# Mutational analysis of a nanobody designed against a clam lysozyme

The target was the invertebrate-type lysozyme of the clam Ruditapes philippinarum. The site combined helices, short strands and loops, and presented a mixture of charged, aromatic and exposed backbone groups.

Target sequence: FAPGMVSQKCLLCMCKLESGGCKPIGCRMDVGSLSCGYFQIKQPYWIDCGKPGKDWKSCSNDINCSSKCVQQYMKRYATHYRCPLNCEGFAREHNGGPNGCHSSRTLKYWELLQKIPGCKGVKFS

Starting nanobody (VHH) sequence: EVQLVESGGGVVQPGGSLRLSCAASGFTLSDYAMYWYRQAAGIERELIATINIDSDKYYVDSVKGRFTISRDNSENTMYLQMNSLRAEDTGLYYCARAAGTRGNFEYWGQGTLVTVSS

Predicted structure:
């Protein structure tokens, strides 16, 4: 994965949760709009992370491009919303978008992430 | 409670202009990336413009050079200035607050109708 604020282990756990084993699963409809690829990225998220790669869908299905997008998104928004700079903060911000790291609506996502084999205790990385 | 209310839609001739407004309540608009979408009949909603927390702006190619997104933080309101309107710009226009990936917490307005016809 791309280097940055989010640890490699945290990215792996997010990737496994989002794409059912960290896979380039293409696009799926999610709450009225498409989510694509390894991290199930929506088009507005890709724009906001600085539009890495050639386009939203191809970037989302490339492991290095999509993880770079997550890293750049967290550099902008996790710091802006004063998220805990740990895997819980980043994962919840990814799931819920703006201020997602402080929303009770993202607690279930964090619970599911920690149940992935090898992801228990990932909070501190 | 978070609310978004669009206004300023109407009927215009091709080549005309409209200014859409998105009044926000229940949150500070400048703290969030904000979006304009449009939906023509029988088509999925299309993202057309964005403004992020750093005031960086993005436009899809079909509107670039004709539409301008802006905001007035003192009025907690976002705008879309639409110039050189075309028949294909006809549709329901929505403002939206930024969304995450899964389990999204997107907030949408009711929409404002823009009809471009001669």
């Amino acid at each position: 994965f791309a280097p940055g604020m989010v640890s490699q282990k945290c990215l792996l756990c997010m990737c496994k949760l989002e794409s059912g084993g960290c896979k380039p699963i293409g696009c799926r409809m999610d709450v009225g709009s498409l989510s694509c690829g390894y991290f199930q990225i929506k088009q507005p998220y890709w724009i906001d992370c600085g539009k890495p790669g050639k386009d939203w869908k191809s970037c989302s299905n490339d492991i290095n491009c999509s993880s770079k997008c997550v890293q750049q998104y967290m550099k902008r928004y996790a710091t802006h919303y004063r998220c805990p700079l740990n895997c819980e903060g980043f994962a919840r911000e990814h799931n819920g978008g703006p201020n997602g790291c402080h929303s009770s609506r993202t607690l279930k996502y964090w619970e599911l992430l920690q149940k992935i084999p090898g992801c228990k205790g990932v909070k501190f990385s | 409670e978070v609310q978004l209310v669009e206004s300023g839609g109407g009927v215009v001739q091709p080549g005309g202009s409209l200014r859409l407004s998105c009044a926000a309540s229940g949150f500070t608009l400048s703290d969030y990336a904000m979006y304009w979408y449009r939906q023509a009949a029988g088509i999925e909603r299309e993202l057309i413009a964005t403004i992020n927390i750093d005031s960086d702006k993005y436009y899809v190619d079909s509107v670039k050079g004709r539409f301008t997104i802006s905001r007035d933080n003192s009025e907690n309101t976002m705008y879309l200035q639409m110039n050189s309107l075309r028949a294909e710009d006809t549709g329901l226009y929505y403002c939206a607050r930024a969304a995450g990936t899964r389990g999204n917490f997107e907030y949408w307005g009711q929409g404002t109708l823009v009809t471009v016809s001669s």

Numbering is sequential along each chain and follows no antibody scheme. All structures and effects on binding were computed predictions, and none was tested by experiment. Each design was built on and compared with the baseline, the best binder up to that point.

## 1. I53Y

Binder I53, in CDR2, lay against target Y77 and H80. The I53Y design ranked about level with the starting sequence and was not kept. Tyrosine added contact with target Y81 and a hydrogen bond to the R76 backbone, but the pose shifted and contacts were lost elsewhere, possibly cancelling these gains.

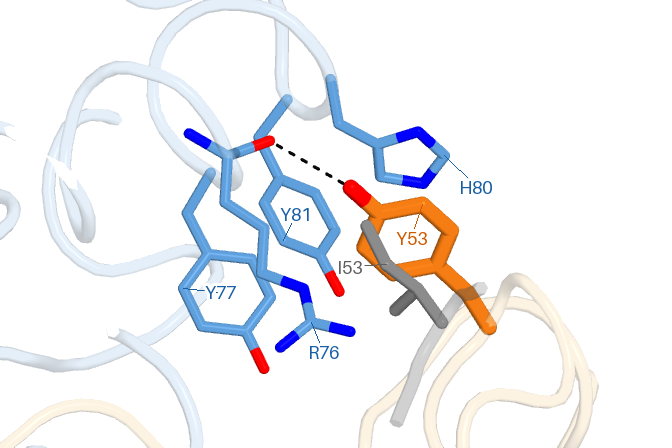
I53Y with target R76, Y77, H80 and Y81, showing the old side chain in gray, the new in orange and target residues in blue. Only one of the repeated predictions is pictured each time, with dashes for its possible hydrogen bonds; the text goes by what most predictions agree on, which may be fewer bonds.

## 2. F105E

In CDR3, binder F105 rested on target G96, R105 and T106. F105E ranked higher and became the baseline. Glutamate stayed against target G96, hydrogen-bonded to S103 and formed a salt bridge with R105. Complementing this polar, basic patch may have helped, at least in this sequence background.

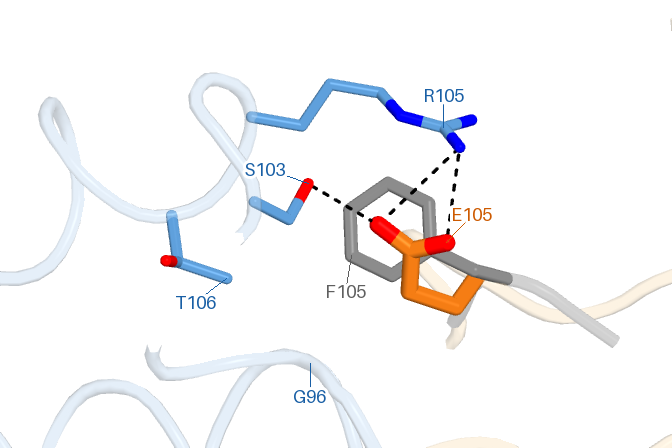
F105E with target G96, S103, R105 and T106.

## 3. Y32W

Y32W enlarged a CDR1 residue that touched target P98. The design scored below the baseline and was discarded. Tryptophan reached target N99 as well as P98, but CDR3 lost hydrogen bonds to target N95 and S33 while forming other contacts. The larger ring may have disturbed the seating of that loop.

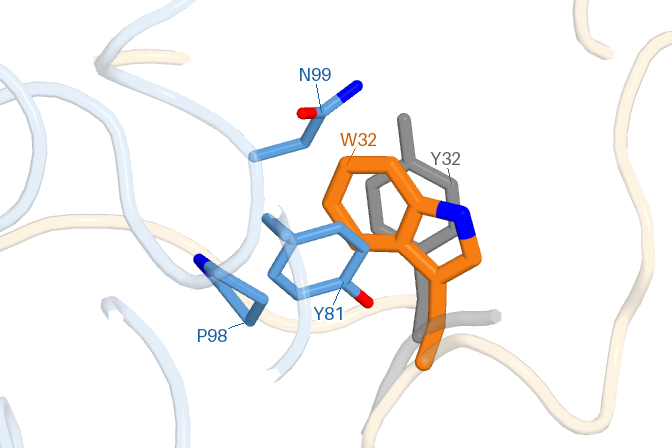
Y32W with target Y81, P98 and N99.

## 4. Y58W and T101S

Binder Y58 (CDR2) contacted target I47 and K51. Binder T101 (CDR3) lay against target Q40 and H94 and hydrogen-bonded to E18, S35, H94 and N95. Together, Y58W and T101S ranked better, and both were carried forward.

Tryptophan retained target I47, while serine kept the E18 and backbone hydrogen bonds but left Q40. Removing threonine's methyl group may have eased the fit, although this design could not separate the mutations.

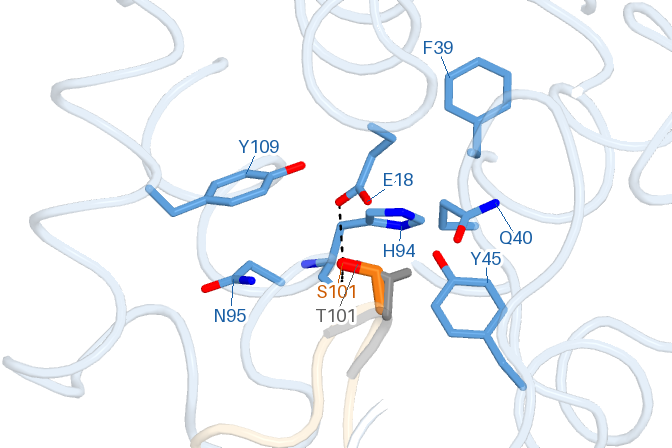
T101S with target E18, Q40, H94 and N95.

## 5. D56E

Binder D56, in CDR2, formed a salt bridge with target R76. D56E left the ranking essentially unchanged, and the baseline stood. Glutamate made the same bridge, suggesting that either acid could reach the flexible arginine.

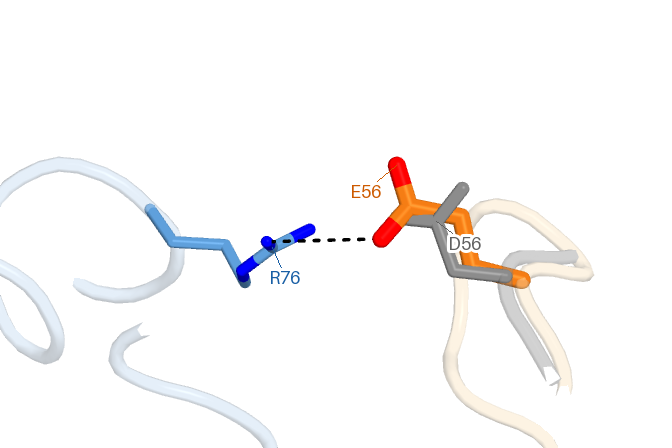
D56E with target R76.

## 6. D54F and D56E

These mutations replaced neighboring CDR2 aspartates, both paired with target R76. The design ranked slightly higher and was adopted. Binder E56 preserved the salt bridge, while F54 settled against target R76, Y77 and H80. Because D56E alone had been neutral, the small gain probably came from placing a phenyl ring on this partly aromatic surface.

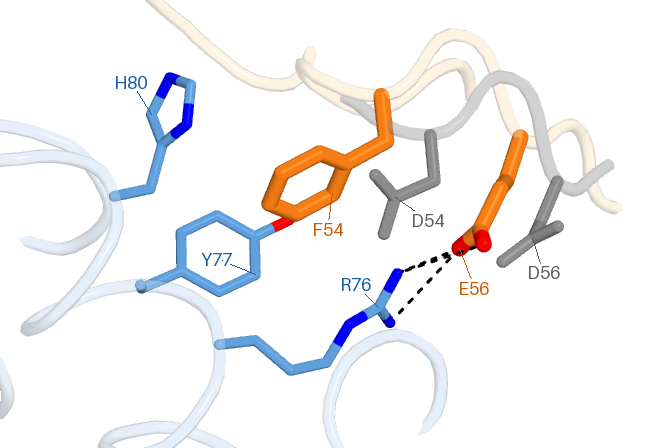
D54F and D56E with target R76, Y77 and H80.

## 7. R102Y

Binder R102, in CDR3, formed a salt bridge with target E18 and a hydrogen bond to the L17 backbone. R102Y ranked worse and was dropped. Tyrosine instead lay against target R28, D30, S35 and Q40, with a backbone hydrogen bond to N95. In this background, the new contacts apparently did not offset those lost here and elsewhere in CDR3.

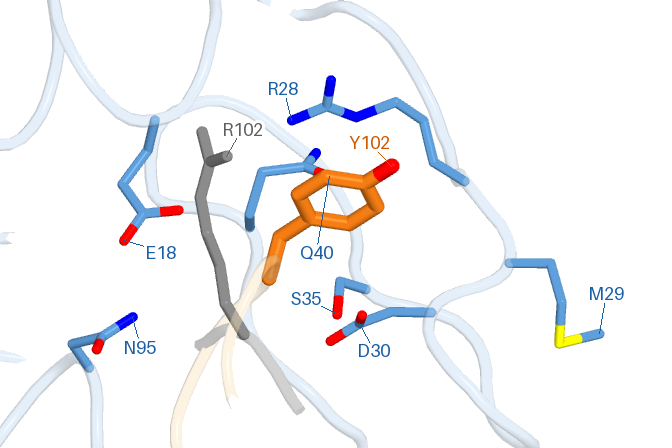
R102Y with target E18, R28, D30, S35 and Q40.

## 8. N52M

N52M removed a CDR2 amide that hydrogen-bonded to target D48. It ranked lower, so asparagine stayed. Methionine touched target I47 and D48, and the adjacent binder residues I53 and F54 lost some aromatic contacts. Giving a carboxylate a nonpolar neighbor in place of a hydrogen-bond donor was a likely cost.

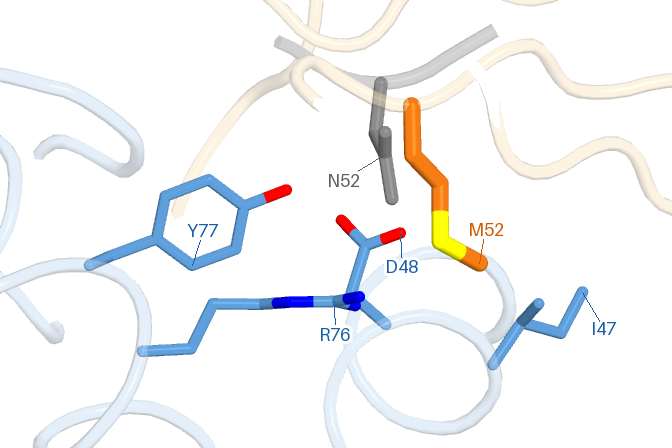
N52M with target I47, D48, R76 and Y77.

## 9. Y35N

Binder Y35, in CDR1, sat against target P44. With Y35N, the design scored above the baseline and replaced it. Asparagine still touched target P44, while binder E106 and W108 gained packing against target K42 and S33, respectively. The smaller side chain may have let nearby surfaces approach more closely.

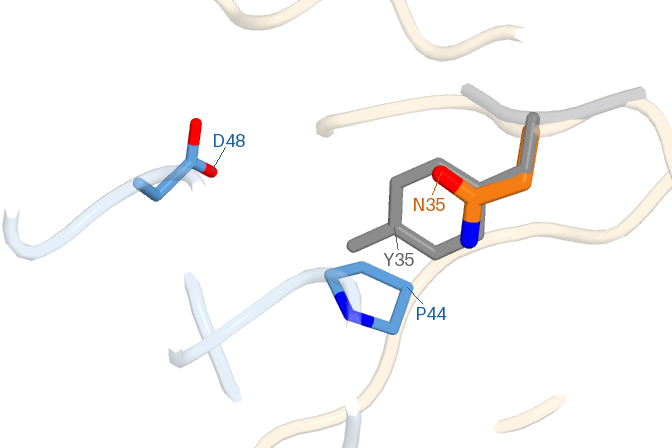
Y35N with target P44 and D48.

## 10. G100Y

G100Y added a ring to a CDR3 position whose backbone hydrogen-bonded to that of target N95. The design ranked about the same and was not retained. Tyrosine packed among target P44, Y45 and Y73 and hydrogen-bonded to D48 and Y77, but binder S101 lost its bonds to target E18 and H94. The gains and losses seemed to balance.

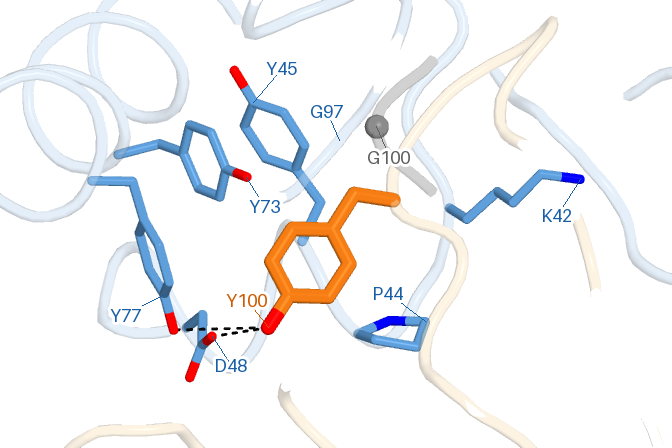
G100Y with target P44, Y45, D48, Y73 and Y77.

## 11. A33S

In CDR1, binder A33 only grazed target D48 and P98. A33S scored on a par with the baseline, which was kept. The hydroxyl bonded to target D48 and Y77, while binder E105 lost contact with target G96 and S103. The new bonds may only have repaid these losses and the cost of removing water from polar groups.

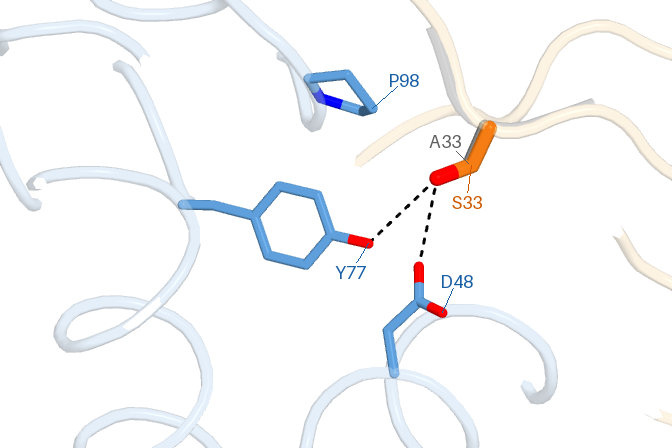
A33S with target D48, Y77 and P98.

## 12. W58Y

W58Y restored the original CDR2 residue where tryptophan had rested on target I47. The ranking hardly moved, and tryptophan remained. Tyrosine covered the same isoleucine, so either ring appeared adequate. This pointed to T101S as the likelier source of the gain in design 4, although the background had since changed.

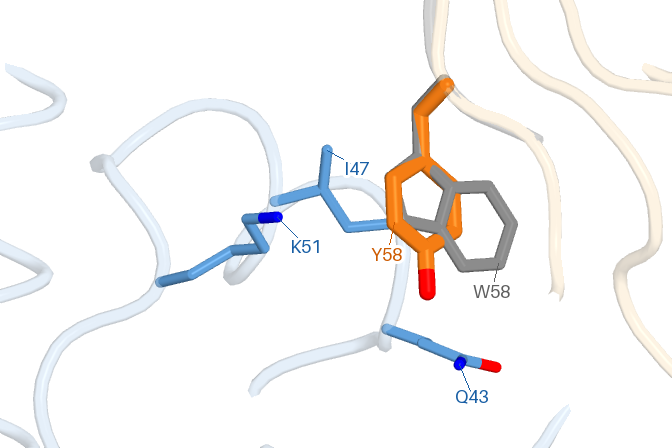
W58Y with target Q43, I47 and K51.

## 13. Y107Q

Binder Y107, at the end of CDR3, hydrogen-bonded to target R105. Y107Q ranked alongside the baseline and was set aside. Glutamine made only glancing contact with that arginine, implying that the hydrogen bond added little to predicted binding.

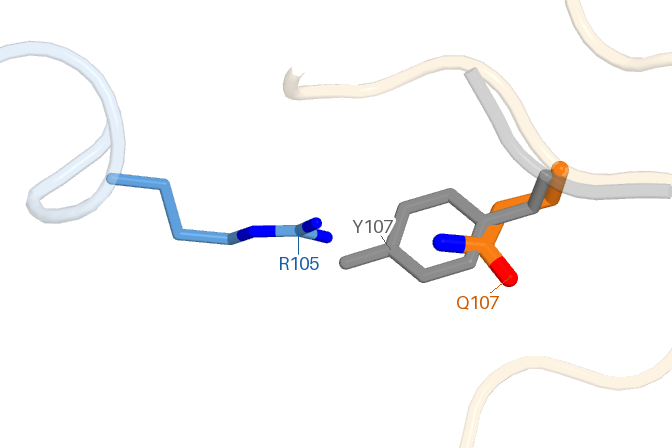
Y107Q with target R105.

## 14. S55G and R102Y

Binder S55 (CDR2) had no consistent target contact, whereas R102 engaged target L17, E18 and D30. Combining S55G with R102Y produced no clear change in rank, and neither was kept.

Glycine also lacked a steady partner, and tyrosine again met target R28, D30, S35 and Q40, now with a backbone hydrogen bond to Q40. The penalty of design 7 did not recur, which could have reflected either S55G or the intervening Y35N.

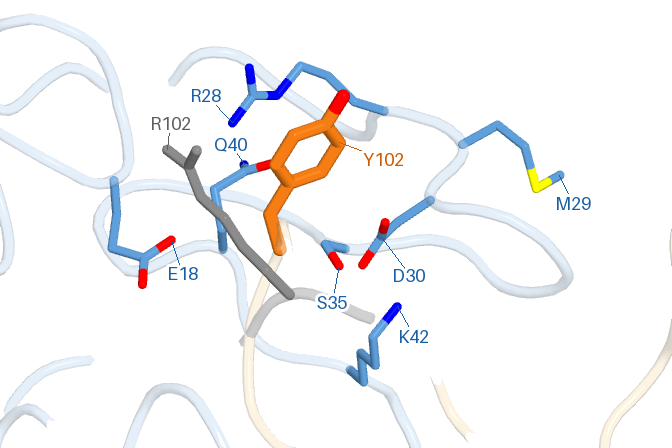
R102Y with target E18, R28, D30, S35, Q40 and K42.

## 15. A98Q and S101G

Within CDR3, binder A98 lightly brushed target G96 and P98, and binder S101 hydrogen-bonded to target E18, H94 and N95. The design carrying A98Q and S101G roughly tied with the baseline and was not adopted.

Glutamine reached target P44 and bonded to D48, which lost its bond to binder N52. Glycine gave up target E18 but kept the backbone pairing with H94 and N95, perhaps the more important role of this position.

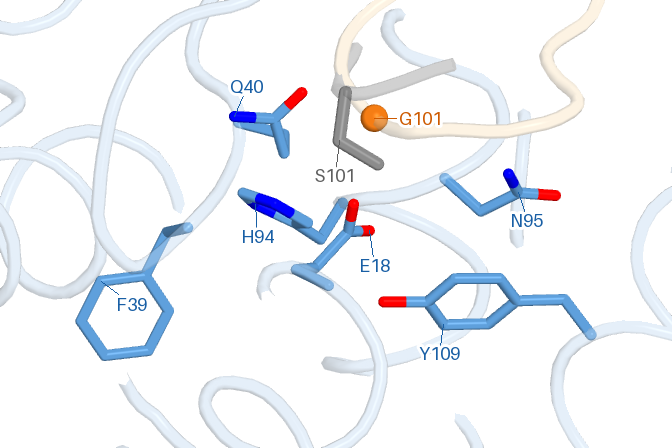
S101G with target E18, Q40, H94 and N95.

## 16. R102I

R102I removed the CDR3 charge paired with target E18, from a side chain that also contacted L17 and D30. It ranked neither clearly higher nor lower, and arginine was retained. Isoleucine lay against target E18 and Q40, and its backbone bonded to E18 and N95. The salt bridge thus appeared replaceable in this baseline.

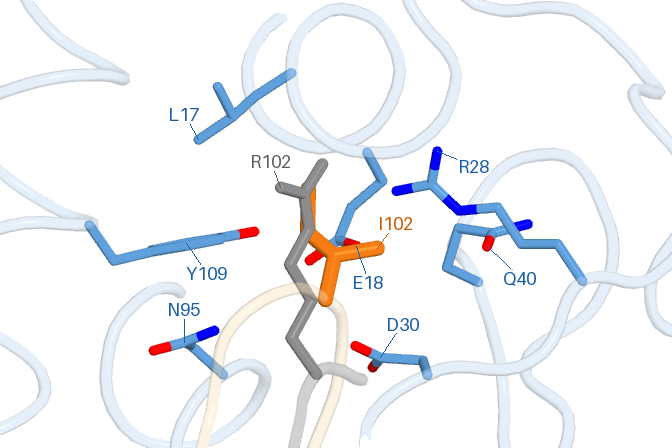
R102I with target L17, E18, D30, Q40 and N95.

## 17. F54D and E106K

Binder F54 (CDR2) contacted target R76, Y77 and H80, while binder E106 (CDR3) hydrogen-bonded to target S33 and formed a salt bridge with K42. F54D with E106K scored about even with the baseline, which stayed in place.

Aspartate regained its bridge to target R76, and lysine kept the S33 bond while trading K42 for V31. Both effects may have been small, consistent with the slight gain in design 6, or they may have cancelled.

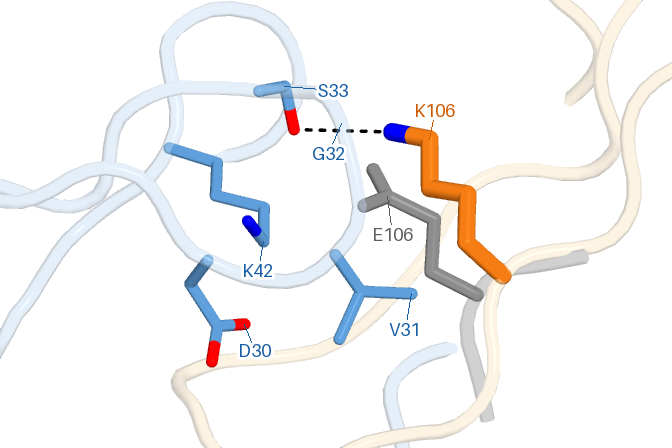
E106K with target V31, S33 and K42.

## 18. E105F

E105F reverted the CDR3 glutamate that touched target G96, hydrogen-bonded to S103 and paired with R105. The design ranked much like the baseline, and glutamate was kept. Phenylalanine spread over target N95, G96, R105 and T106. The advantage of glutamate in design 2 therefore seemed to depend on the background, for reasons the contacts did not reveal.

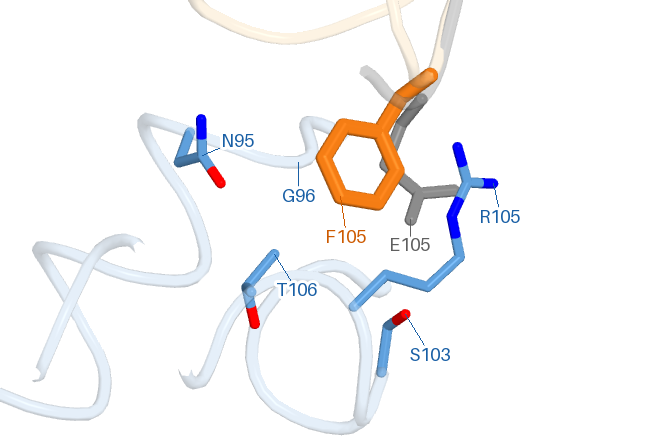
E105F with target N95, G96, S103, R105 and T106.

## Resulting design and target preferences

Design 9 was the best overall. It carried Y35N, D54F, D56E, Y58W, T101S and F105E, ranked far better than the starting nanobody, and had a confidently predicted interface.

Final sequence: EVQLVESGGGVVQPGGSLRLSCAASGFTLSDYAMNWYRQAAGIERELIATINIFSEKWYVDSVKGRFTISRDNSENTMYLQMNSLRAEDTGLYYCARAAGSRGNEEYWGQGTLVTVSS

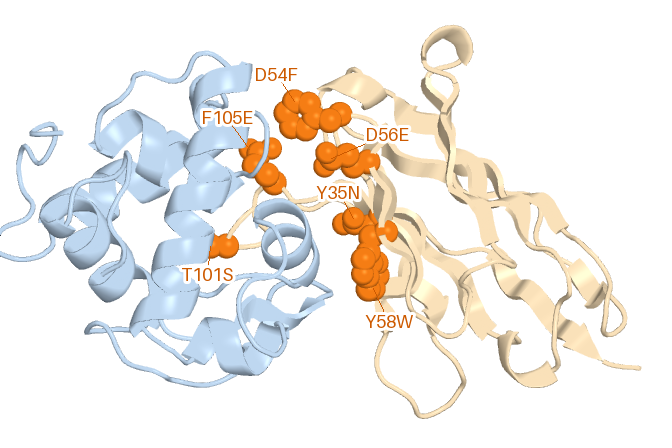
The final complex, with the target in pale blue, the binder in pale orange and side chains that differ from the start as orange spheres.

The predictions favored a CDR3 whose backbone, at binder positions 100 and 101, paired with target H94 and N95, with a small residue such as serine at 101 reaching target E18. Binder R102, E105 and E106 complemented target E18, R105 and K42, respectively, although none of these salt bridges appeared indispensable in the final background.

In CDR2, they favored a hydrogen-bond donor at position 52 facing target D48, and slightly preferred phenylalanine at 54, beside binder I53, over target Y77 and H80. Either acid served at binder position 56 opposite target R76, and either tyrosine or tryptophan at 58 against target I47. In CDR1, compact asparagine at 35 was preferred to tyrosine against target P44.

The changes to avoid, by these predictions, were tryptophan at binder position 32 and methionine at 52, while tyrosine at 102 was a risk that depended on context. Additional contacts from binder positions 33, 53 and 100 came with losses elsewhere and brought no net gain in predicted binding.